Side-chain chemistry at a minibinder interface with latexin

The site on latexin from Gymnophiona poses a problem of mixed chemistry. Aromatic and aliphatic side chains lie among charged and polar ones, so a binder has to cover nonpolar surface while accommodating groups that would otherwise bond to water. All structures and binding effects described here are computed, and none has been measured.

Target sequence: MEELNPSHYPATRATRVVENFINYRYGTPHRIFQAQKVESASRREIEGVGRQYNLYFPIKEEPKGNEIINCTAEVLYYLGEPSRAPEVNVTFDKEFTKTTEAADIEFYNKMMSLETPIEAHTIPDNFGNIPPELKPVRYLAWNACGFIIWQNSNENTLYSMARIETVKQVKRNDTLTEFHYEVLLHDFISQEMIPWELQVLWQPESGTIVKQNCRLLREWEK

Starting 65-residue minibinder: QVYEGWDLTEEELEELEEELEEELKKEGFKNEKELNYAKNYAREEVKKGGPTAQIFVNLFKYLRR

Predicted starting complex, target first:
């Protein structure tokens, strides 16, 4: 077991994977989580398997989170090429608040009642503006990208969702909302800008599900 | 100019913002709201993994296309 500087890249990259996992599993259209300063980190080799990171760090709910929740997490990066998705295990010292349930239900009812499905582009815009009615749609994309980032990360990546290029709502016959996104992912390490398509299902009770996703052609490949 | 992570002081964050703004202005960015958006973006993202100002310059040039 090797102790890591919790402020340096190996620790912060692994913590970002956990943050994205948490957002996918527990985020809502009105709730995302942001990892705060990592308090401790360690790493060990698991012979024949890969490299495991052990992390301890606080998270904060956005935008309404006043409460810190401490996370104990393990991230296992597997040996091999192409890389297998890292395994993530996380535990929390407190239960999540339920302060966003009313807003999520209101958004759900609105999306289910619209006659004209939402279609929008470039969110945020070049000035950072997000139409208020699209803010929950952007958080949903953020949480869904948590799945993409978690599944596609390795020790040498640092992905973030930079922007929604397009979003289209799809009407369904059941109780789920469905959104099709094209997002732009940014890898801070390689500096690649990667367009990615996602089909996202959501409802208050079952949460966020990435139904389908696909990396699109990179800018230089067009 | 290279930032290593979470332990940036407020002064270091301000230095990042100033460097980013200077470089973006050299690239033709002149709108104050656009510059502020880029600075806020960088301030929040450097907390997660400490990239250089140039990475944010490259990102915002790409977004503006």
């Amino acid at each position: 077991m090797e102790e890591l500087n919790p402020s340096h890249y190996p620790a912060t990259r692994a913590t970002r994977v956990v943050e994205n996992f948490i957002n996918y599993r527990y985020g809502t259209p009105h709730r995302i989580f942001q990892a705060q300063k990592v308090e401790s980190a360690s790493r060990r080799e698991i012979e024949g398997v890969g490299r495991q990171y052990n992390l301890y760090f606080p998270i904060k709910e956005e935008p309404k989170g006043n409460e810190i929740i401490n996370c104990t997490a393990e991230v296992l990066y597997y040996l091999g090429e192409p890389s297998r998705a890292p395994e993530v295990n996380v535990t929390f010292d407190k239960e999540f608040t339920k302060t966003t349930e009313a807003a999520d239900i209101e958004f759900y009812n609105k999306m289910m009642s619209l006659e004209t499905p939402i279609e929008a582009h470039t969110i945020p815009d070049n000035f950072g503006n997000i139409p208020p009615e699209l803010k929950p749609v952007r958080y949903l994309a953020w949480n869904a990208c948590g799945f993409i980032i978690w599944q596609n990360s390795n020790e040498n990546t640092l992905y973030s969702m930079a922007r929604i290029e397009t979003v289209k709502q799809v009407k369904r016959n059941d109780t789920l909302t469905e959104f099709h996104y094209e997002v732009l992912l940014h890898d801070f390490i390689s500096q690649e800008m990667i367009p990615w398509e996602l089909q996202v299902l959501w409802q208050p009770e079952s949460g966020t599900i990435v139904k389908q996703n696909c990396r699109l052609l990179r800018e230089w490949e067009k | 100019q290279v930032y290593e992570g979470w332990d940036l002081t407020e002064e270091e964050l301000e230095e990042l913002e100033e460097e980013l703004e200077e470089e973006l202005k050299k690239e033709g960015f002149k709108n104050e709201k656009e510059l502020n958006y880029a600075k806020n973006y960088a301030r929040e993202e450097v907390k997660k993994g400490g990239p250089t100002a140039q990475i944010f310059v490259n990102l915002f040039k790409y977004l503006r296309r």

In the starting model, the binder's N-terminal loop lies beside target Ser7, His8 and Lys37. Its second helix runs from target Phe127 to Arg16, and its third meets Phe188, Gln191, His186, Met193 and Arg163. Each round makes one mutation in the running best, which is initially this design.

Round 1. G49L is predicted to be a loser for binding. Binder Gly49, in the loop after helix 2, forms a backbone hydrogen bond with target Tyr9. Leucine keeps it and adds contact with target Leu158 and Phe188, but binder Gly50 loses its own bond to Tyr9 and the N-terminal contacts rearrange. The loop may accommodate a side chain poorly, and glycine stays.

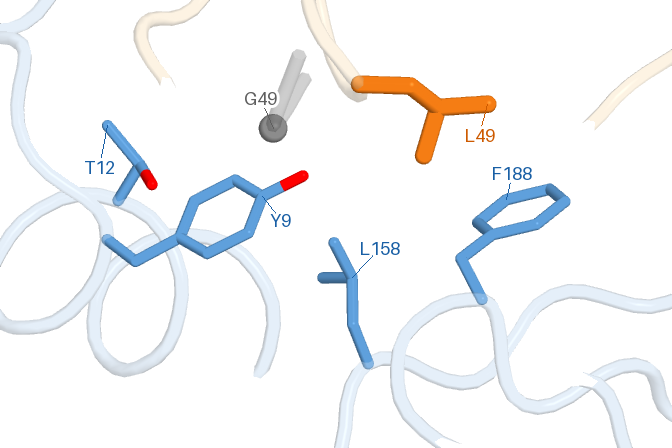
G49L beside target Tyr9, Thr12, Leu158 and Phe188, with the old side chain gray, the new one orange and target residues blue. Each close-up shows one of several predicted models, with close polar atoms joined by dashes; the discussion ignores those that don't recur across predictions.

Round 2. The L59S variant is expected to bind far less strongly than the running best. In helix 3, binder Leu59 rests against target His186 and Met193. Serine gives up this packing for a hydrogen bond to His186. Although new polar contacts also appear elsewhere, they apparently cannot replace the nonpolar cover, and leucine is retained.

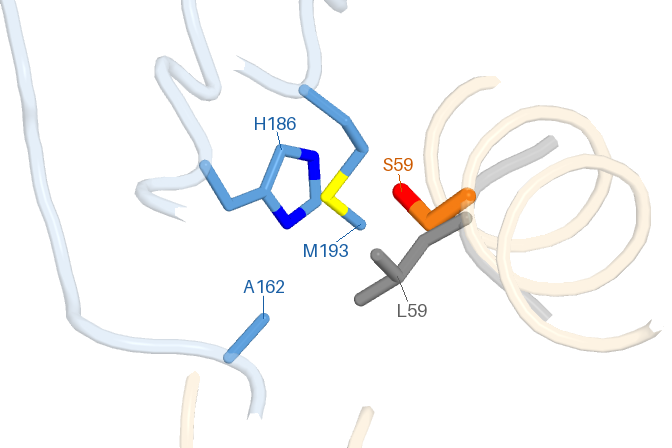
L59S with target Ala162, His186 and Met193.

Round 3. For F56K, the computed consequence is a large loss in complex formation. The ring of binder Phe56, in helix 3, lies against target Phe188. Lysine only grazes target Gln191, and the bond from binder Asn58 to that residue disappears. A flexible, charged chain is probably a poor substitute for an aromatic partner, so Phe56 remains.

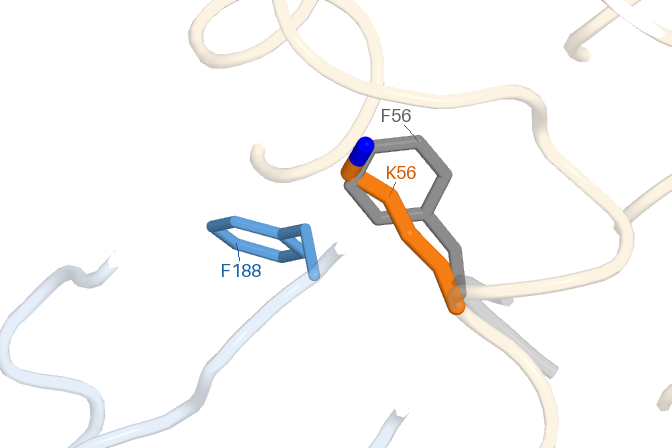
F56K with target Phe188.

Round 4. L63A ranks as a heavy loser for predicted binding and is discarded. Near the end of helix 3, binder Leu63 leans on target Arg163 and hydrogen-bonds to it through the backbone. With alanine, the complex cannot be modelled reliably. Alanine has the same backbone groups, which suggests that the leucine side chain matters, although no dependable contacts are available to confirm this.

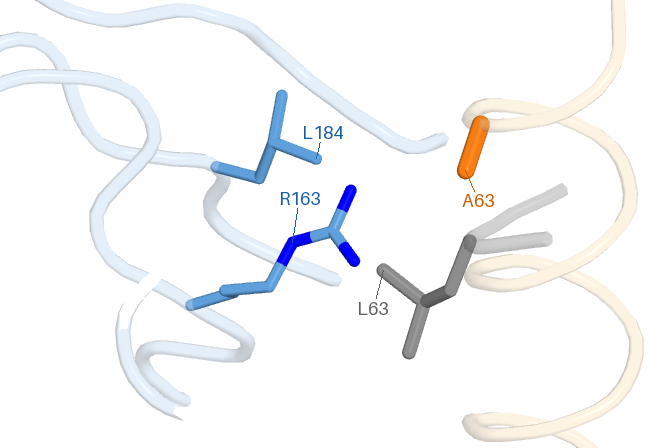
L63A with target Arg163 and Leu184.

Round 5. The D7N variant seems, by prediction, to bind about as strongly as the running best. Binder Asp7, in the N-terminal loop, hydrogen-bonds to target Ser7 and forms a salt bridge with Lys37. The similarly sized asparagine hydrogen-bonds to both, while binder Gly50 loses its bond to target Tyr9. The negative charge appears dispensable, but with no gain Asp7 stays.

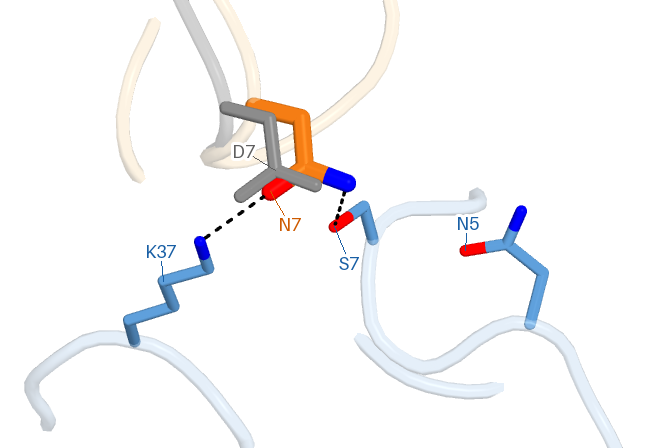
D7N with target Asn5, Ser7 and Lys37.

Round 6. L63R brings a large predicted loss and is dropped. The leucine's contacts with target Arg163 again give way to a complex with no trustworthy arrangement. Repulsion between the arginines is plausible, but uncharged alanine also fares badly, so the simpler inference is that both remove a well-fitting hydrophobic side chain.

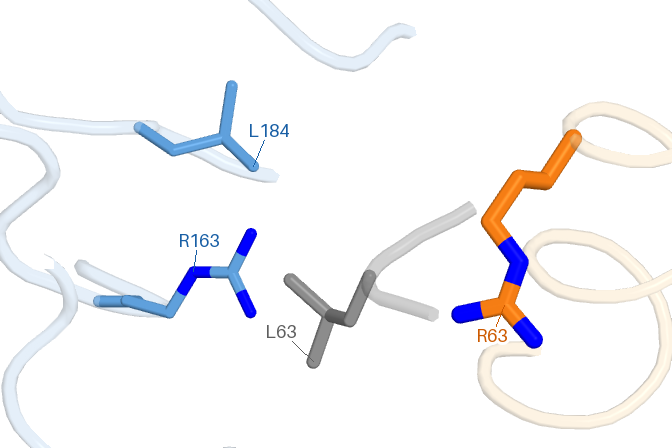
L63R, laid onto the earlier design's pose, with target Arg163 and Leu184.

Round 7. E34Q can be called neutral for modelled binding. Binder Glu34, in helix 2, lies against Asn126 and Phe127 of a target loop. Glutamine keeps only the Phe127 contact, so neither the charge nor the contact with Asn126 looks essential. The running best is unchanged.

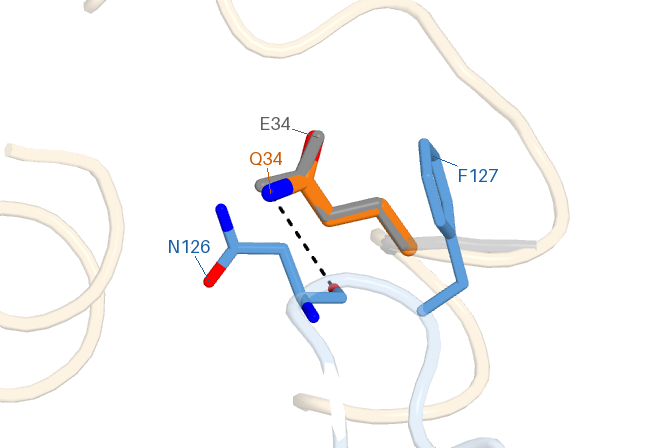
E34Q with target Asn126 and Phe127.

Round 8. The E34L variant is predicted to bind less strongly than the running best and is set aside. Like glutamine, leucine touches target Phe127 and loses Asn126, so the contacts do not explain their different outcomes. An unbranched side chain with a polar tip may suit this position better.

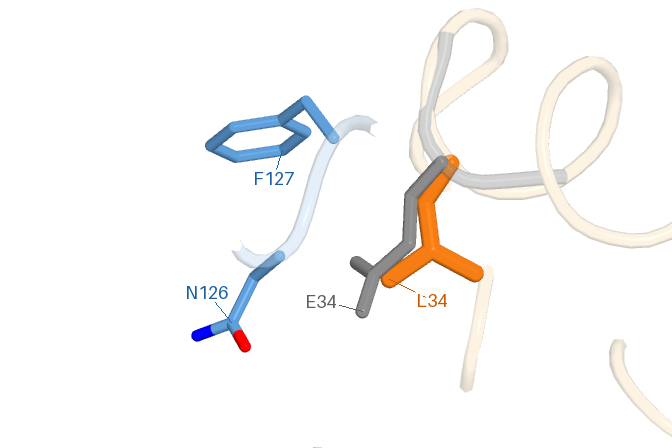
E34L with target Asn126 and Phe127.

Round 9. The modelled effect of D7Y on complex formation is a loss. Tyrosine lies against target Ser7 and Lys37 and bonds to the backbone of Val38, replacing the aspartate's hydrogen bond and salt bridge. Since asparagine is tolerated without a charge, the large ring is the likelier difficulty. Asp7 is kept.

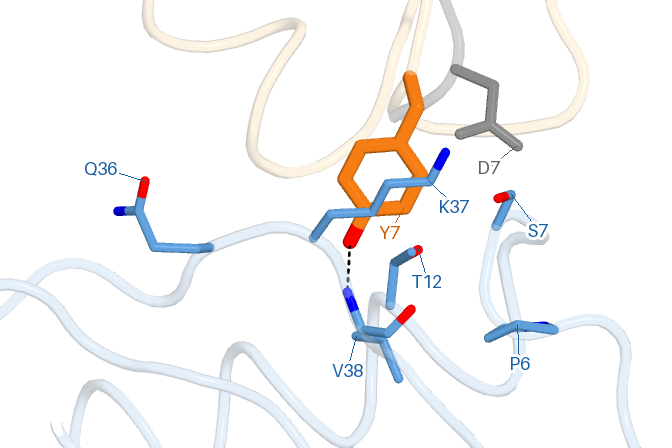
D7Y with target Ser7, Lys37 and Val38.

Round 10. L59Y comes out a loser for predicted binding, though less severely than L59S. Tyrosine preserves the contacts with target His186 and Met193, and also touches Ala162 and bonds to its backbone. However, binder Tyr37 loses contact with target Pro124. The larger residue may disturb how the helices sit, and leucine remains.

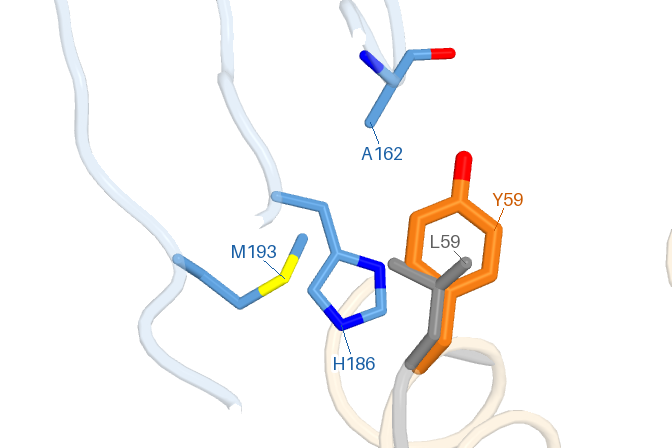
L59Y with target Ala162, His186 and Met193.

Round 11. The K48E variant is computed to bind much less strongly than the running best. At the end of helix 2, binder Lys48 lies against the like-charged target Arg16, forms a salt bridge with Glu19 and hydrogen-bonds to Gln34. With glutamate the binder shifts, leaving this residue only brushing target Ile32, Arg138 and Tyr139, while binder Asn31 and Lys33 lose target Phe127. Repulsion from Glu19 may outweigh any attraction to Arg16, and the mutation is rejected.

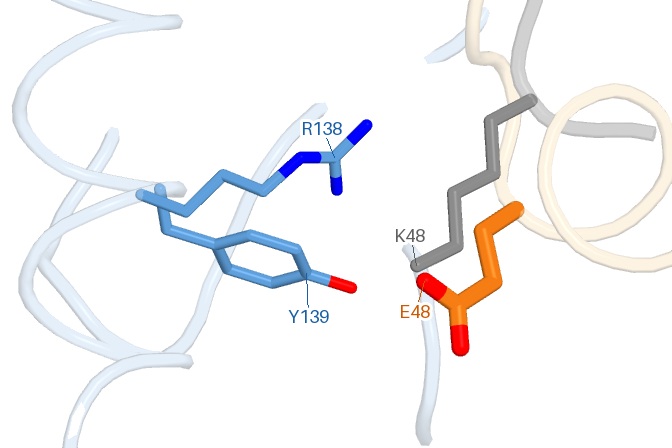
K48E with target Arg138 and Tyr139, the old binder being laid onto the new pose.

Round 12. D7W yields a predicted loss and is not adopted. Tryptophan touches target Ser7 and Lys37 without the aspartate's polar bonds. Its binder neighbour Trp6 comes away from target Gln36 and Lys37, and binder Gly50 loses its bond to target Tyr9. As with tyrosine, a large ring seems to fit this loop poorly.

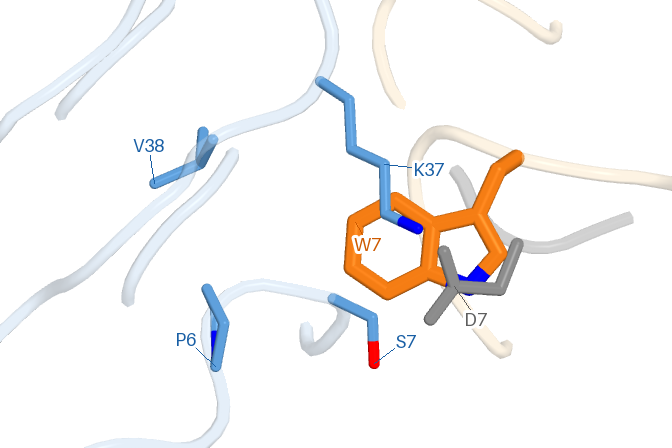
D7W with target Pro6, Ser7, Lys37 and Val38.

Round 13. R65W is a loser for computed binding. The binder's terminal Arg65 sits near target Arg163, and tryptophan removes this like-charge pairing but finds no stable partner. At the other end of the chain, binder Trp6 and Asp7 lose some contacts. The local chemistry does not readily explain the result, and arginine stays.

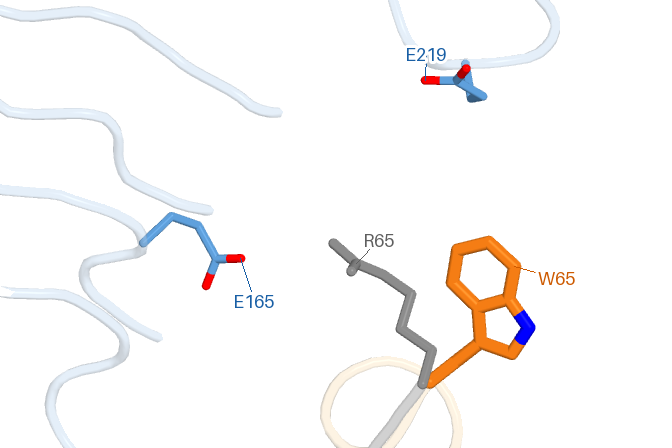
R65W with target Glu165 and Glu219.

Round 14. The I55V variant is expected to bind more strongly than the running best, and replaces it. Binder Ile55, in helix 3, presses against target Gln191. Valine, one carbon smaller, only skims His186, Phe188 and Gln191, while binder Glu45 gains a hydrogen bond to target Ser160. Less bulk here may let the surrounding interface settle more comfortably.

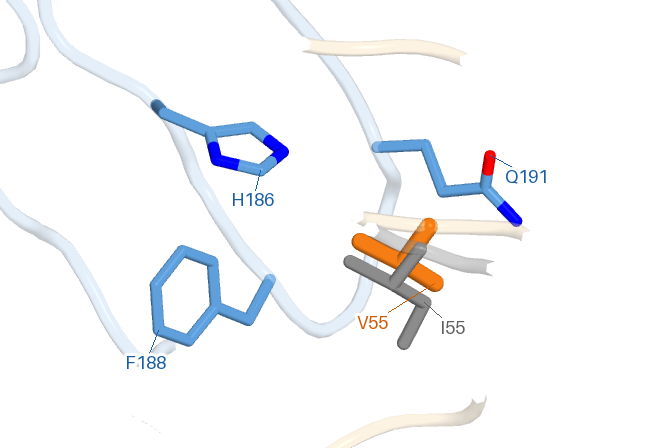
I55V with target His186, Phe188 and Gln191.

Round 15. D7H makes no appreciable difference to predicted complex formation, so the I55V design continues with Asp7. Histidine touches target Ser7 and Lys37 without the aspartate's bonds. Binder Trp6 and Lys48 gain contacts, while Gly49 loses its bond to target Tyr9. The salt bridge again looks optional, and a small polar ring seems acceptable where larger rings are not.

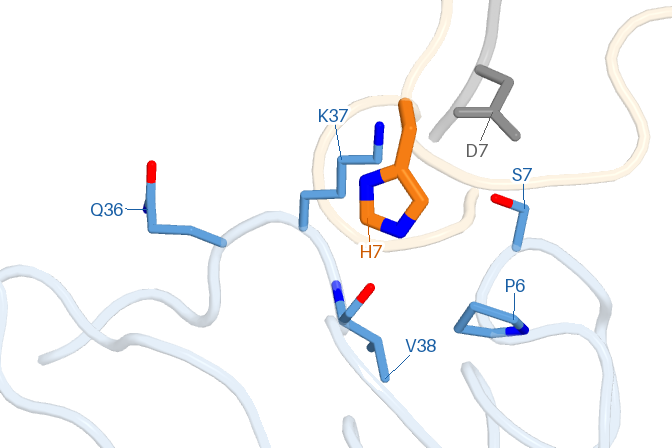
D7H with target Ser7, Lys37 and Val38.

Round 16. G49W counts as a loser for modelled binding. Tryptophan reaches target Thr12, Arg16 and Leu158, but the glycine's backbone bond to Tyr9 is lost, as is the bond from binder Glu45 to target Ser160. Both leucine and tryptophan thus add contact without benefit, which suggests that the loop needs the small size or flexibility of glycine. Gly49 is retained.

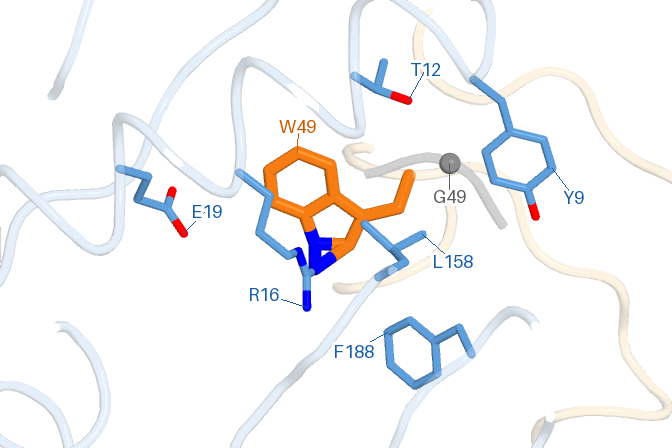
G49W with target Tyr9, Thr12, Arg16 and Leu158.

Round 17. The V55L variant is predicted to bind far less strongly than the running best. Leucine replaces the valine's light contacts with firmer packing against target Gln191, and binder Phe56 gains contact with target Phe188. These contacts alone do not account for the loss. Valine outperforms both isoleucine and leucine, so space is probably limited, and it stays.

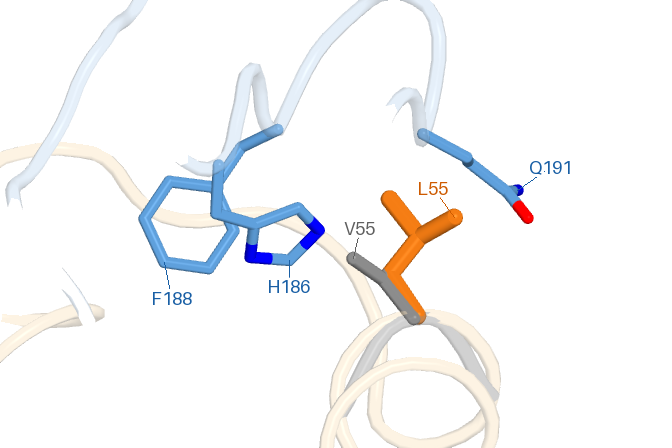
V55L with target His186, Phe188 and Gln191.

Round 18. K48Y produces a predicted gain and becomes the running best. In the I55V design, binder Lys48 lies against target Arg16, pairing like charges. Tyrosine contacts Arg16, Glu19 and Leu158, hydrogen-bonds to Glu19 and makes a backbone bond to Thr12. Binder Trp6 gains a backbone bond to target Ser7, although Asp7 loses its bonds to target Ser7 and Lys37, and Gly49 its bond to target Tyr9. A neutral ring with a hydroxyl probably suits the oppositely charged Arg16 and Glu19 because it can engage both and repels neither.

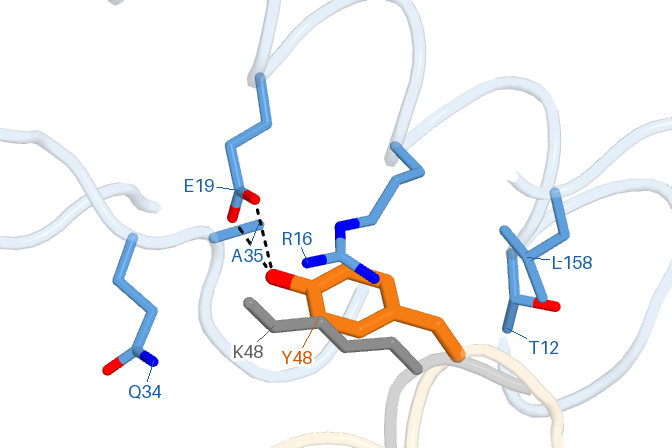
K48Y with target Thr12, Arg16, Glu19 and Leu158.

The best design overall carries I55V and K48Y. It is predicted to bind far better than the starting design, and its interface is modelled with confidence.

Final sequence: QVYEGWDLTEEELEELEEELEEELKKEGFKNEKELNYAKNYAREEVKYGGPTAQVFVNLFKYLRR

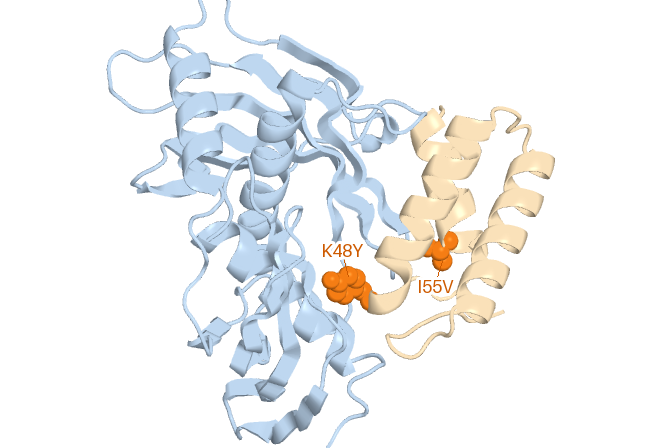
The final complex, with the target pale blue, the binder pale orange and the side chains that differ from the start as orange spheres.

The predictions favor a hydrophobic face on binder helix 3, with Phe56 against target Phe188, Leu59 against His186 and Met193, and Leu63 against Arg163. The small or charged replacements tried at these positions are very costly, and tyrosine at 59 is also unfavorable. Binder position 55 prefers the compact valine, which meets target Phe188 in the final model. Beside target Arg16 and Glu19, position 48 does best with tyrosine and poorly with glutamate.

Elsewhere on the binder, the predictions favor glycine at 49, glutamate or glutamine at 34, a modestly sized polar residue at 7, and arginine over tryptophan at 65. Binder Trp6, Tyr37, Glu45, Asn58 and Tyr62 also contact the target, but their preferences are untested. The changes to avoid are those that strip nonpolar cover from positions 56, 59 and 63, or add substantial bulk at 7, 49 and 55, even when the larger side chain touches more of the target.